User: How can an antibody grip a surface where lysines and arginines lie beside exposed hydrophobic side chains? The target is the CRISPR-associated endoribonuclease Cas2 from Chloroflexota.

Target sequence: MLVVVCYDIPDDKRRNKASNILKGFGTRVQRSVFECDITSIQFDKLKENLKRVIEEGDGLRYYILCSNCIEKIEVVQGMPVTKTQLYFAV

Starting antibody Fv: VH: EVQLVESGGGLVQPGGSLRLSCAASGFTFDDLSVHWVRQAPGKGLEWVASINLIIERKYYADSVKGRFTISADTSKNTAYLQMNSLRAEDTAVYYCARGTLDVGLSDLAYWGQGTLVTVSS VL: DIQMTQSPSSLSASVGDRVTITCRASQSIYDDLAWYQQKPGKAPKLLIYSADELASGVPSRFSGSRSGTDFTLTISSLQPEDFATYYCQQAYSQRSLTFGQGTKVEIK

The predicted pose of the binder on its target:
Amino acid sequence: MLVVVCYDIPDDKRRNKASNILKGFGTRVQRSVFECDITSIQFDKLKENLKRVIEEGDGLRYYILCSNCIEKIEVVQGMPVTKTQLYFAV
Amino acid sequence: EVQLVESGGGLVQPGGSLRLSCAASGFTFDDLSVHWVRQAPGKGLEWVASINLIIERKYYADSVKGRFTISADTSKNTAYLQMNSLRAEDTAVYYCARGTLDVGLSDLAYWGQGTLVTVSS
Amino acid sequence: DIQMTQSPSSLSASVGDRVTITCRASQSIYDDLAWYQQKPGKAPKLLIYSADELASGVPSRFSGSRSGTDFTLTISSLQPEDFATYYCQQAYSQRSLTFGQGTKVEIK
Repeated sequence: MLVVVCYDIPDDKRRNKASNILKGFGTRVQRSVFECDITSIQFDKLKENLKRVIEEGDGLRYYILCSNCIEKIEVVQGMPVTKTQLYFAV
Repeated sequence: EVQLVESGGGLVQPGGSLRLSCAASGFTFDDLSVHWVRQAPGKGLEWVASINLIIERKYYADSVKGRFTISADTSKNTAYLQMNSLRAEDTAVYYCARGTLDVGLSDLAYWGQGTLVTVSS
Repeated sequence: DIQMTQSPSSLSASVGDRVTITCRASQSIYDDLAWYQQKPGKAPKLLIYSADELASGVPSRFSGSRSGTDFTLTISSLQPEDFATYYCQQAYSQRSLTFGQGTKVEIK
């Protein structure tokens, strides 16, 4: 599933920690917006990690997008929409 | 406390195969990424392959795609690079490296000492 | 995909000099850039992550900055142990980690 994560974190240290966590789950598409192509179990892990960083006064929002909604995303400028391919051979 | 140790390098003929290992200690392996970076003699750093164990994804440089396979055994805290159809241009010191969630999974905070792979007839 | 163009390829400097090394990304990578130091026969060492954050144990004479797609590593007062090769690396895209070609800092 594609999860769009938006945050508004005033503190520089907490913001950097949130950003660094999100880089492991998805692609930065705006300064404070990530697109995470992840499973429900991976999303639970993401939420757990970000919960340890977020404090009162911070903004954090998750948008869980369906396939039809992903096809309707319009990019005016910047990064293209994250491709939803998952490949893992262990 | 965190340590990475590569092994499995050596001399091999063109077309041959080698399997590199990267043993990790001092951390939990399952929330991490492992990267292989190589350096040909007198040359710069070249990324080879990565595995992101959090989202279960593998990535390869175009120069090795189809010939090399990255894998991990979390029960042994070990990552592997299977190298097939080796060519002279694959001759390099191979480093394993890893990121962390605190710094970034693609920010290579920890490096092994490297293992030499020589592909020569 | 993302090309990192590093300059200069080499430079000569004296102990105490201020040294700057530049790295340019072929597209926006935000602040997702790392700097590494490598001495002969040794593995690289992370100096800077997120463009301007010092890694643990790195002396404060090292600093990083960004202006758009241009990134700079600065050594404010070069020490004998700083003679090494320095690499930038984009940490933005997991699809392809890309390094600059390196800058060798040599004693004058």

Expert: It has to cover the nonpolar groups while leaving buried charges with partners. All structures and binding effects here are computed, not measured. Numbering is sequential along each chain; antibody residues are marked heavy or light, and all others are the target's. Each trial is compared with the reference, the best design so far.

User: What does heavy V103L with light A91D do?

Expert: The pair is predicted to improve binding and becomes the reference. In CDR-L3, light Ala91 only grazes Lys23, whereas aspartate forms a salt bridge with it; heavy Asp107 loses its own bridge to that lysine. Heavy Leu103 keeps valine's backbone hydrogen bond to Asn20, heavy Asp102 loses one, and heavy Leu101 gains packing on Asn49. A better-placed partner for Lys23 may explain the gain, though neither change is tested alone.

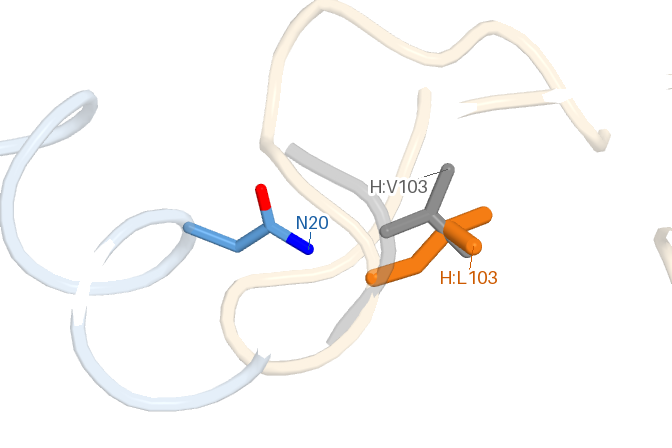
Heavy V103L beside Asn20, with the old side chain gray, the new one orange and target residues blue. Dashes in these pictures mark polar contacts in a single prediction; the description keeps to bonds found in a majority of the models.

User: And heavy L32S/I54V?

Expert: The calculation sees little difference, so the reference stays. Heavy position 32 has no steady contact either way. In CDR-H2, heavy Val54 still packs on Phe25, though isoleucine's backbone hydrogen bond to Gln42 disappears.

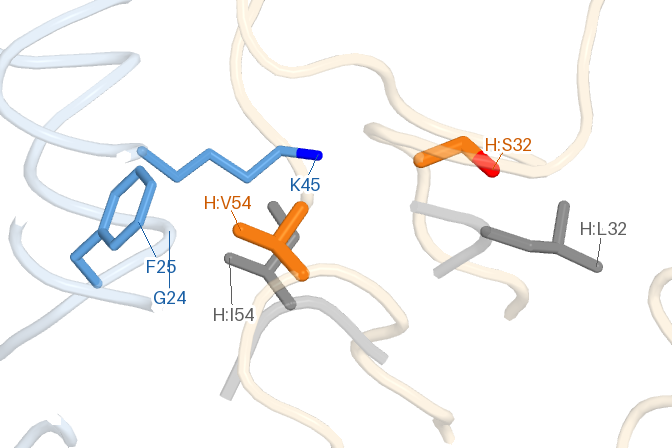
Heavy L32S/I54V near Gly24, Phe25 and Lys45.

User: What about heavy D102S/L105F, in CDR-H3?

Expert: This is computed to be unfavorable. Heavy position 102 makes only faint contact before and after. Heavy Leu105 packs on Gly24, but phenylalanine merely brushes Lys23, and heavy Leu101 leaves Asn49. The ring may fit poorly against the backbone that glycine exposes.

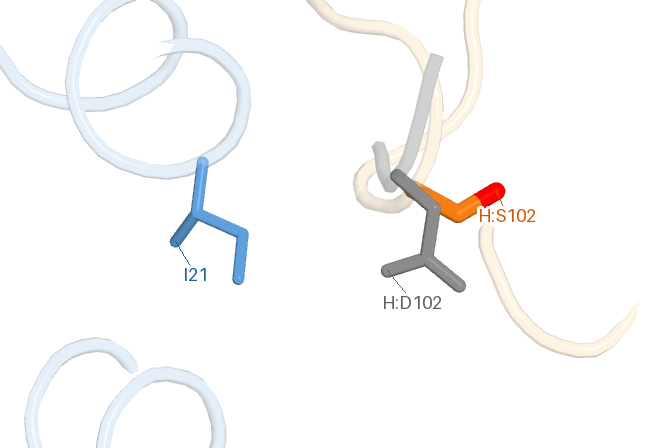
Heavy D102S near Ile21.

User: How does heavy S33A/I54V with light Q94T fare?

Expert: Predicted binding is about the same. Heavy position 33 stays out of steady contact, and heavy Val54 again covers Phe25. The shorter light Thr94 loses glutamine's hydrogen bond to the Lys23 backbone, which appears dispensable here.

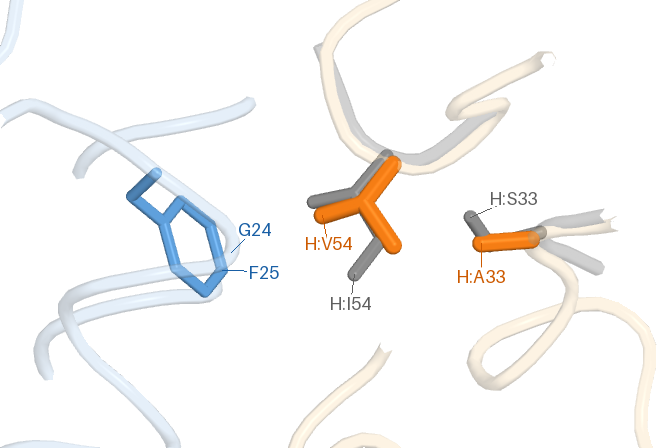
Heavy S33A/I54V near Gly24 and Phe25.

User: Suppose the change is heavy I55N/E56N.

Expert: It is strongly disfavored by the calculation. Heavy Ile55 packs on Phe25 and Gln42, while asparagine scarcely reaches Phe25. Heavy position 56 loses only a glancing contact with Gln42. The pose shifts, and heavy Arg57 loses its hydrogen bond to the Asp37 backbone. A polar amide is probably a poor substitute for isoleucine against an aromatic ring.

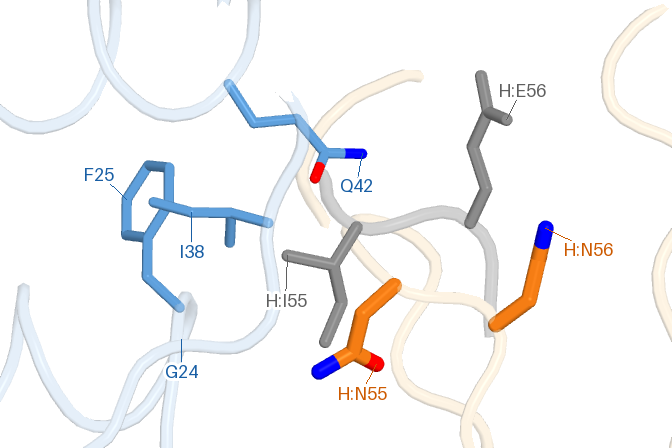
Heavy I55N/E56N near Phe25, Ile38 and Gln42.

User: What happens with heavy I54V/E56L/D102E?

Expert: The prediction hardly moves. Heavy Val54 retains Phe25, and heavy Glu102 stays as loosely engaged as aspartate. Heavy Leu56 finds packing on Val90, while heavy Leu101 loses Asn49, with no net benefit.

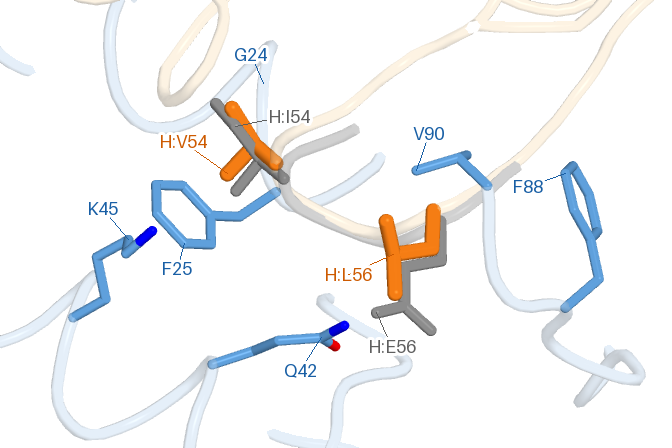
Heavy I54V/E56L with Phe25, Gln42 and Val90.

User: And heavy R57Y/L101G with light D31S?

Expert: These are predicted to impair binding severely. Heavy Tyr57 packs on Gln85 but cannot replace arginine's salt bridge and hydrogen bond to Asp37. Heavy Gly101 has no side chain to cover Ile21, Phe25 and Asn49. Light Ser31 gives up a salt bridge to Arg31. With three losses at once, the cost cannot be apportioned.

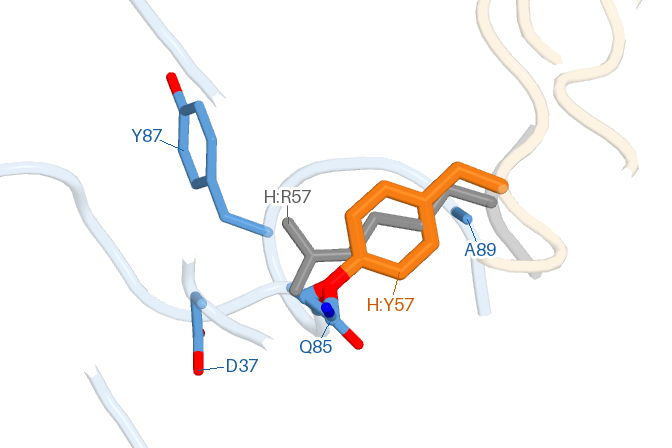
Heavy R57Y near Asp37 and Gln85.

User: What of heavy E56D/D107Y with light D31N?

Expert: The calculation favors this set, and it becomes the reference. Heavy Asp107 barely meets the target, whereas tyrosine packs on Asn20 and hydrogen-bonds to Lys23. Light Asn31 trades the Arg31 salt bridge for a hydrogen bond to Asn16, and heavy Asp56 remains marginal. With light Asp91 already pairing with Lys23, a ring bearing a hydroxyl plausibly offers more than another acid.

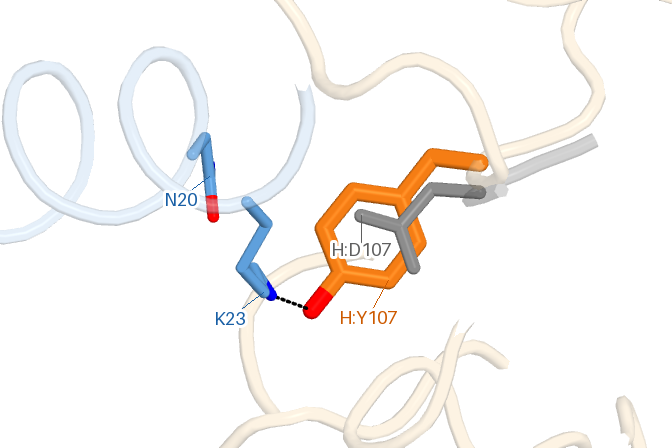
Heavy D107Y with Asn20 and Lys23.

User: Does heavy L108M with light R95S matter?

Expert: It is computed to be roughly neutral. Neither position holds the target steadily, before or after. Some contacts elsewhere lapse, including heavy Tyr107's packing on Asn20, without evident cost.

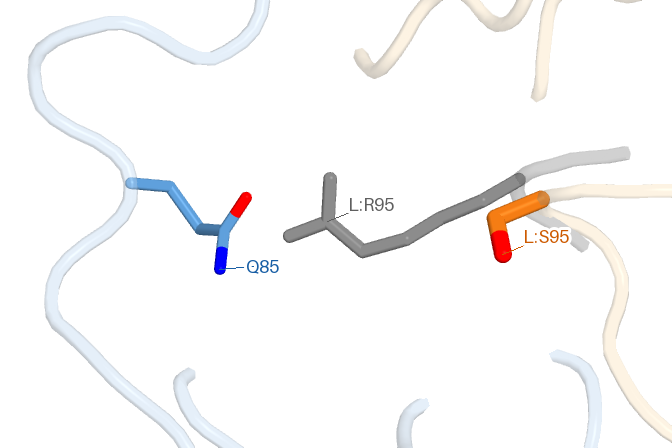
Light R95S near Gln85.

User: How about heavy S33A/D102E?

Expert: Predicted binding stays level. Heavy position 33 still lacks steady contact. Heavy Asp102 packs on Lys17 in this reference, while glutamate only skims it, and heavy Ile55 loses Gln42 but retains Phe25.

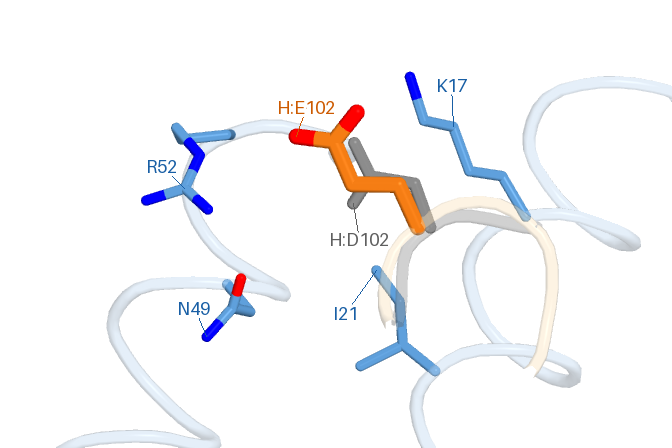
Heavy D102E near Lys17 and Ile21.

User: What does heavy I54K/D56Y/L101I give?

Expert: The result is computed to be highly unfavorable. Heavy Lys54 packs on Gly24 and Phe25 but brings a charge to a nonpolar patch. Heavy Tyr56, like aspartate, hardly touches Gln42. Heavy Ile101 loses all of leucine's packing on Ile21, Phe25 and Asn49, suggesting that branching matters as well as hydrophobicity, although the lysine may share the cost.

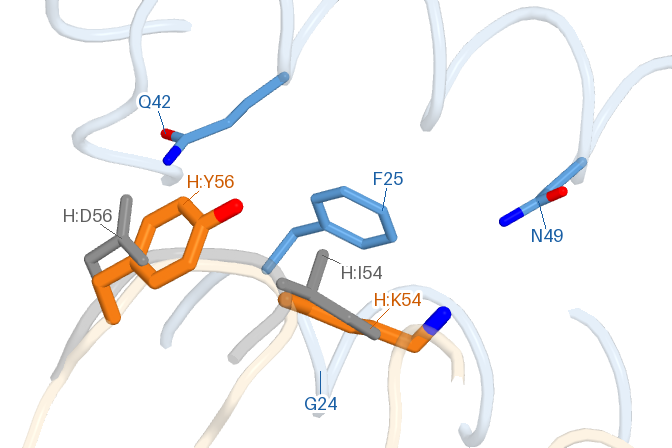
Heavy I54K/D56Y near Gly24, Phe25 and Gln42.

User: And heavy K58T with light A55L?

Expert: The calculation shows no clear preference. Neither position has a steady contact with either side chain. Around Lys23, heavy Tyr107 loses a hydrogen bond and light Asp91 gains one.

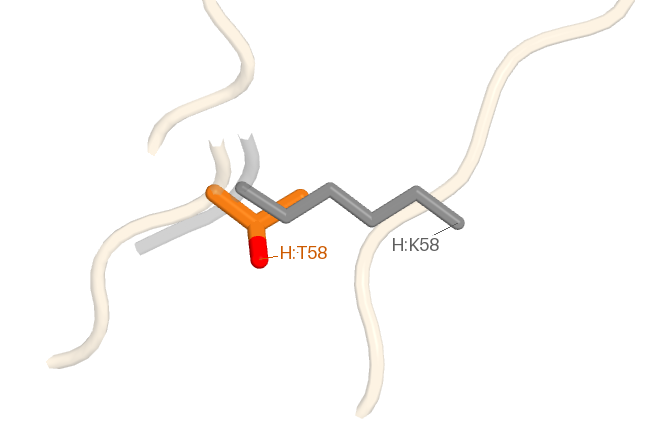
Heavy K58T, with no target residue close enough to draw.

User: What about heavy I54V/D102E?

Expert: This leaves predicted binding much as it is. Heavy Val54 keeps Phe25 without the Gln42 hydrogen bond, and heavy Glu102 drops the Lys17 packing. Both lost contacts seem minor.

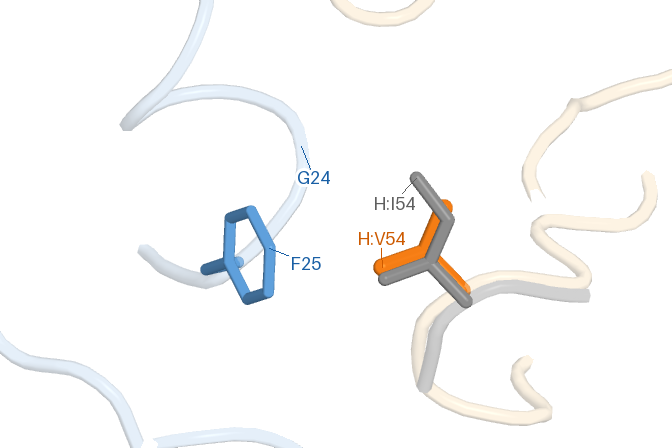
Heavy I54V beside Gly24 and Phe25.

User: How does heavy L101Y/G104R with light N31D turn out?

Expert: A large impairment of binding is predicted. Heavy Tyr101 abandons leucine's packing. Heavy Arg104 hydrogen-bonds to Asn20, which glycine only grazes, but puts positive charge near Lys23 and Arg28. Light Asp31 loses the Asn16 bond without restoring the Arg31 bridge, and heavy Tyr107 loses both its contacts. Lost packing and repulsion probably both contribute.

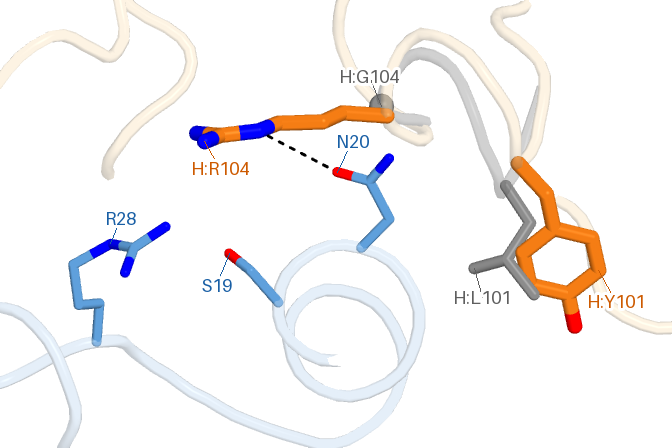
Heavy L101Y/G104R near Asn20 and Arg28, with the old binder laid onto the new pose.

User: And light Y30V/D52G/Y92R?

Expert: The calculation disfavors it. Light Val30 keeps Arg28 but loses tyrosine's packing on Arg31, and light Gly52 sheds only a faint contact with Asn16. Light Arg92 retains the hydrogen bond to the Arg28 backbone and packs on Met79, but replaces a ring against Arg28 with a like charge. Aromatic faces likely suit these arginines better.

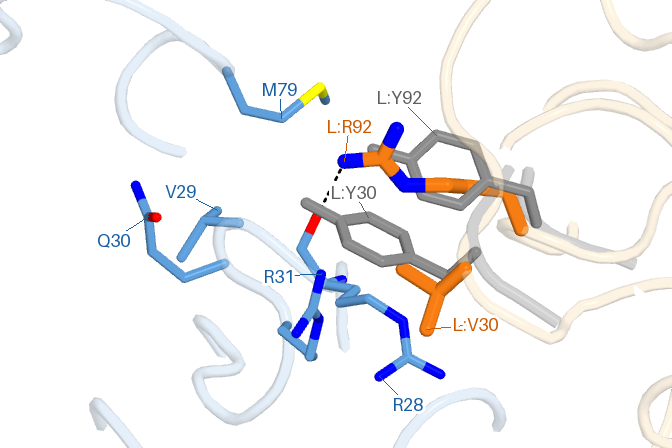
Light Y30V/Y92R with Arg28, Arg31 and Met79.

User: Which design is best overall, and what does this target want?

Expert: The best carries heavy E56D/V103L/D107Y and light D31N/A91D, and is predicted to bind better than the start.

Final design: VH: EVQLVESGGGLVQPGGSLRLSCAASGFTFDDLSVHWVRQAPGKGLEWVASINLIIDRKYYADSVKGRFTISADTSKNTAYLQMNSLRAEDTAVYYCARGTLDLGLSYLAYWGQGTLVTVSS VL: DIQMTQSPSSLSASVGDRVTITCRASQSIYNDLAWYQQKPGKAPKLLIYSADELASGVPSRFSGSRSGTDFTLTISSLQPEDFATYYCQQDYSQRSLTFGQGTKVEIK

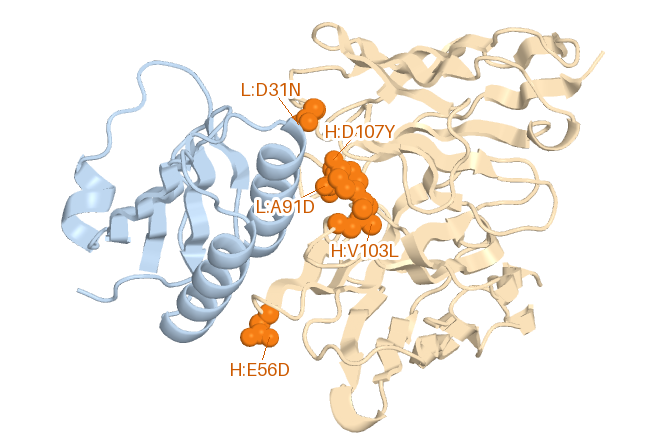
The whole final complex, target pale blue and binder pale orange, with changed side chains as orange spheres.

The predictions favor aliphatic cover for Ile21, Gly24 and Phe25: leucine at heavy 101 and 105, isoleucine at heavy 55, and isoleucine or valine at heavy 54. Every set replacing heavy Leu101 fares much worse, though none isolates it.

Around Lys23 and Arg28, they favor aspartates at light 32 and 91, with tyrosines at heavy 107 and light 30 and 92. Light Asn31 hydrogen-bonds to Asn16, while heavy Arg57 pairs with Asp37 and heavy Asp31 with Lys45.

They argue against polar or charged side chains on Phe25, aromatic rings at heavy 101 or 105, and new positive charge near Lys23 and Arg28.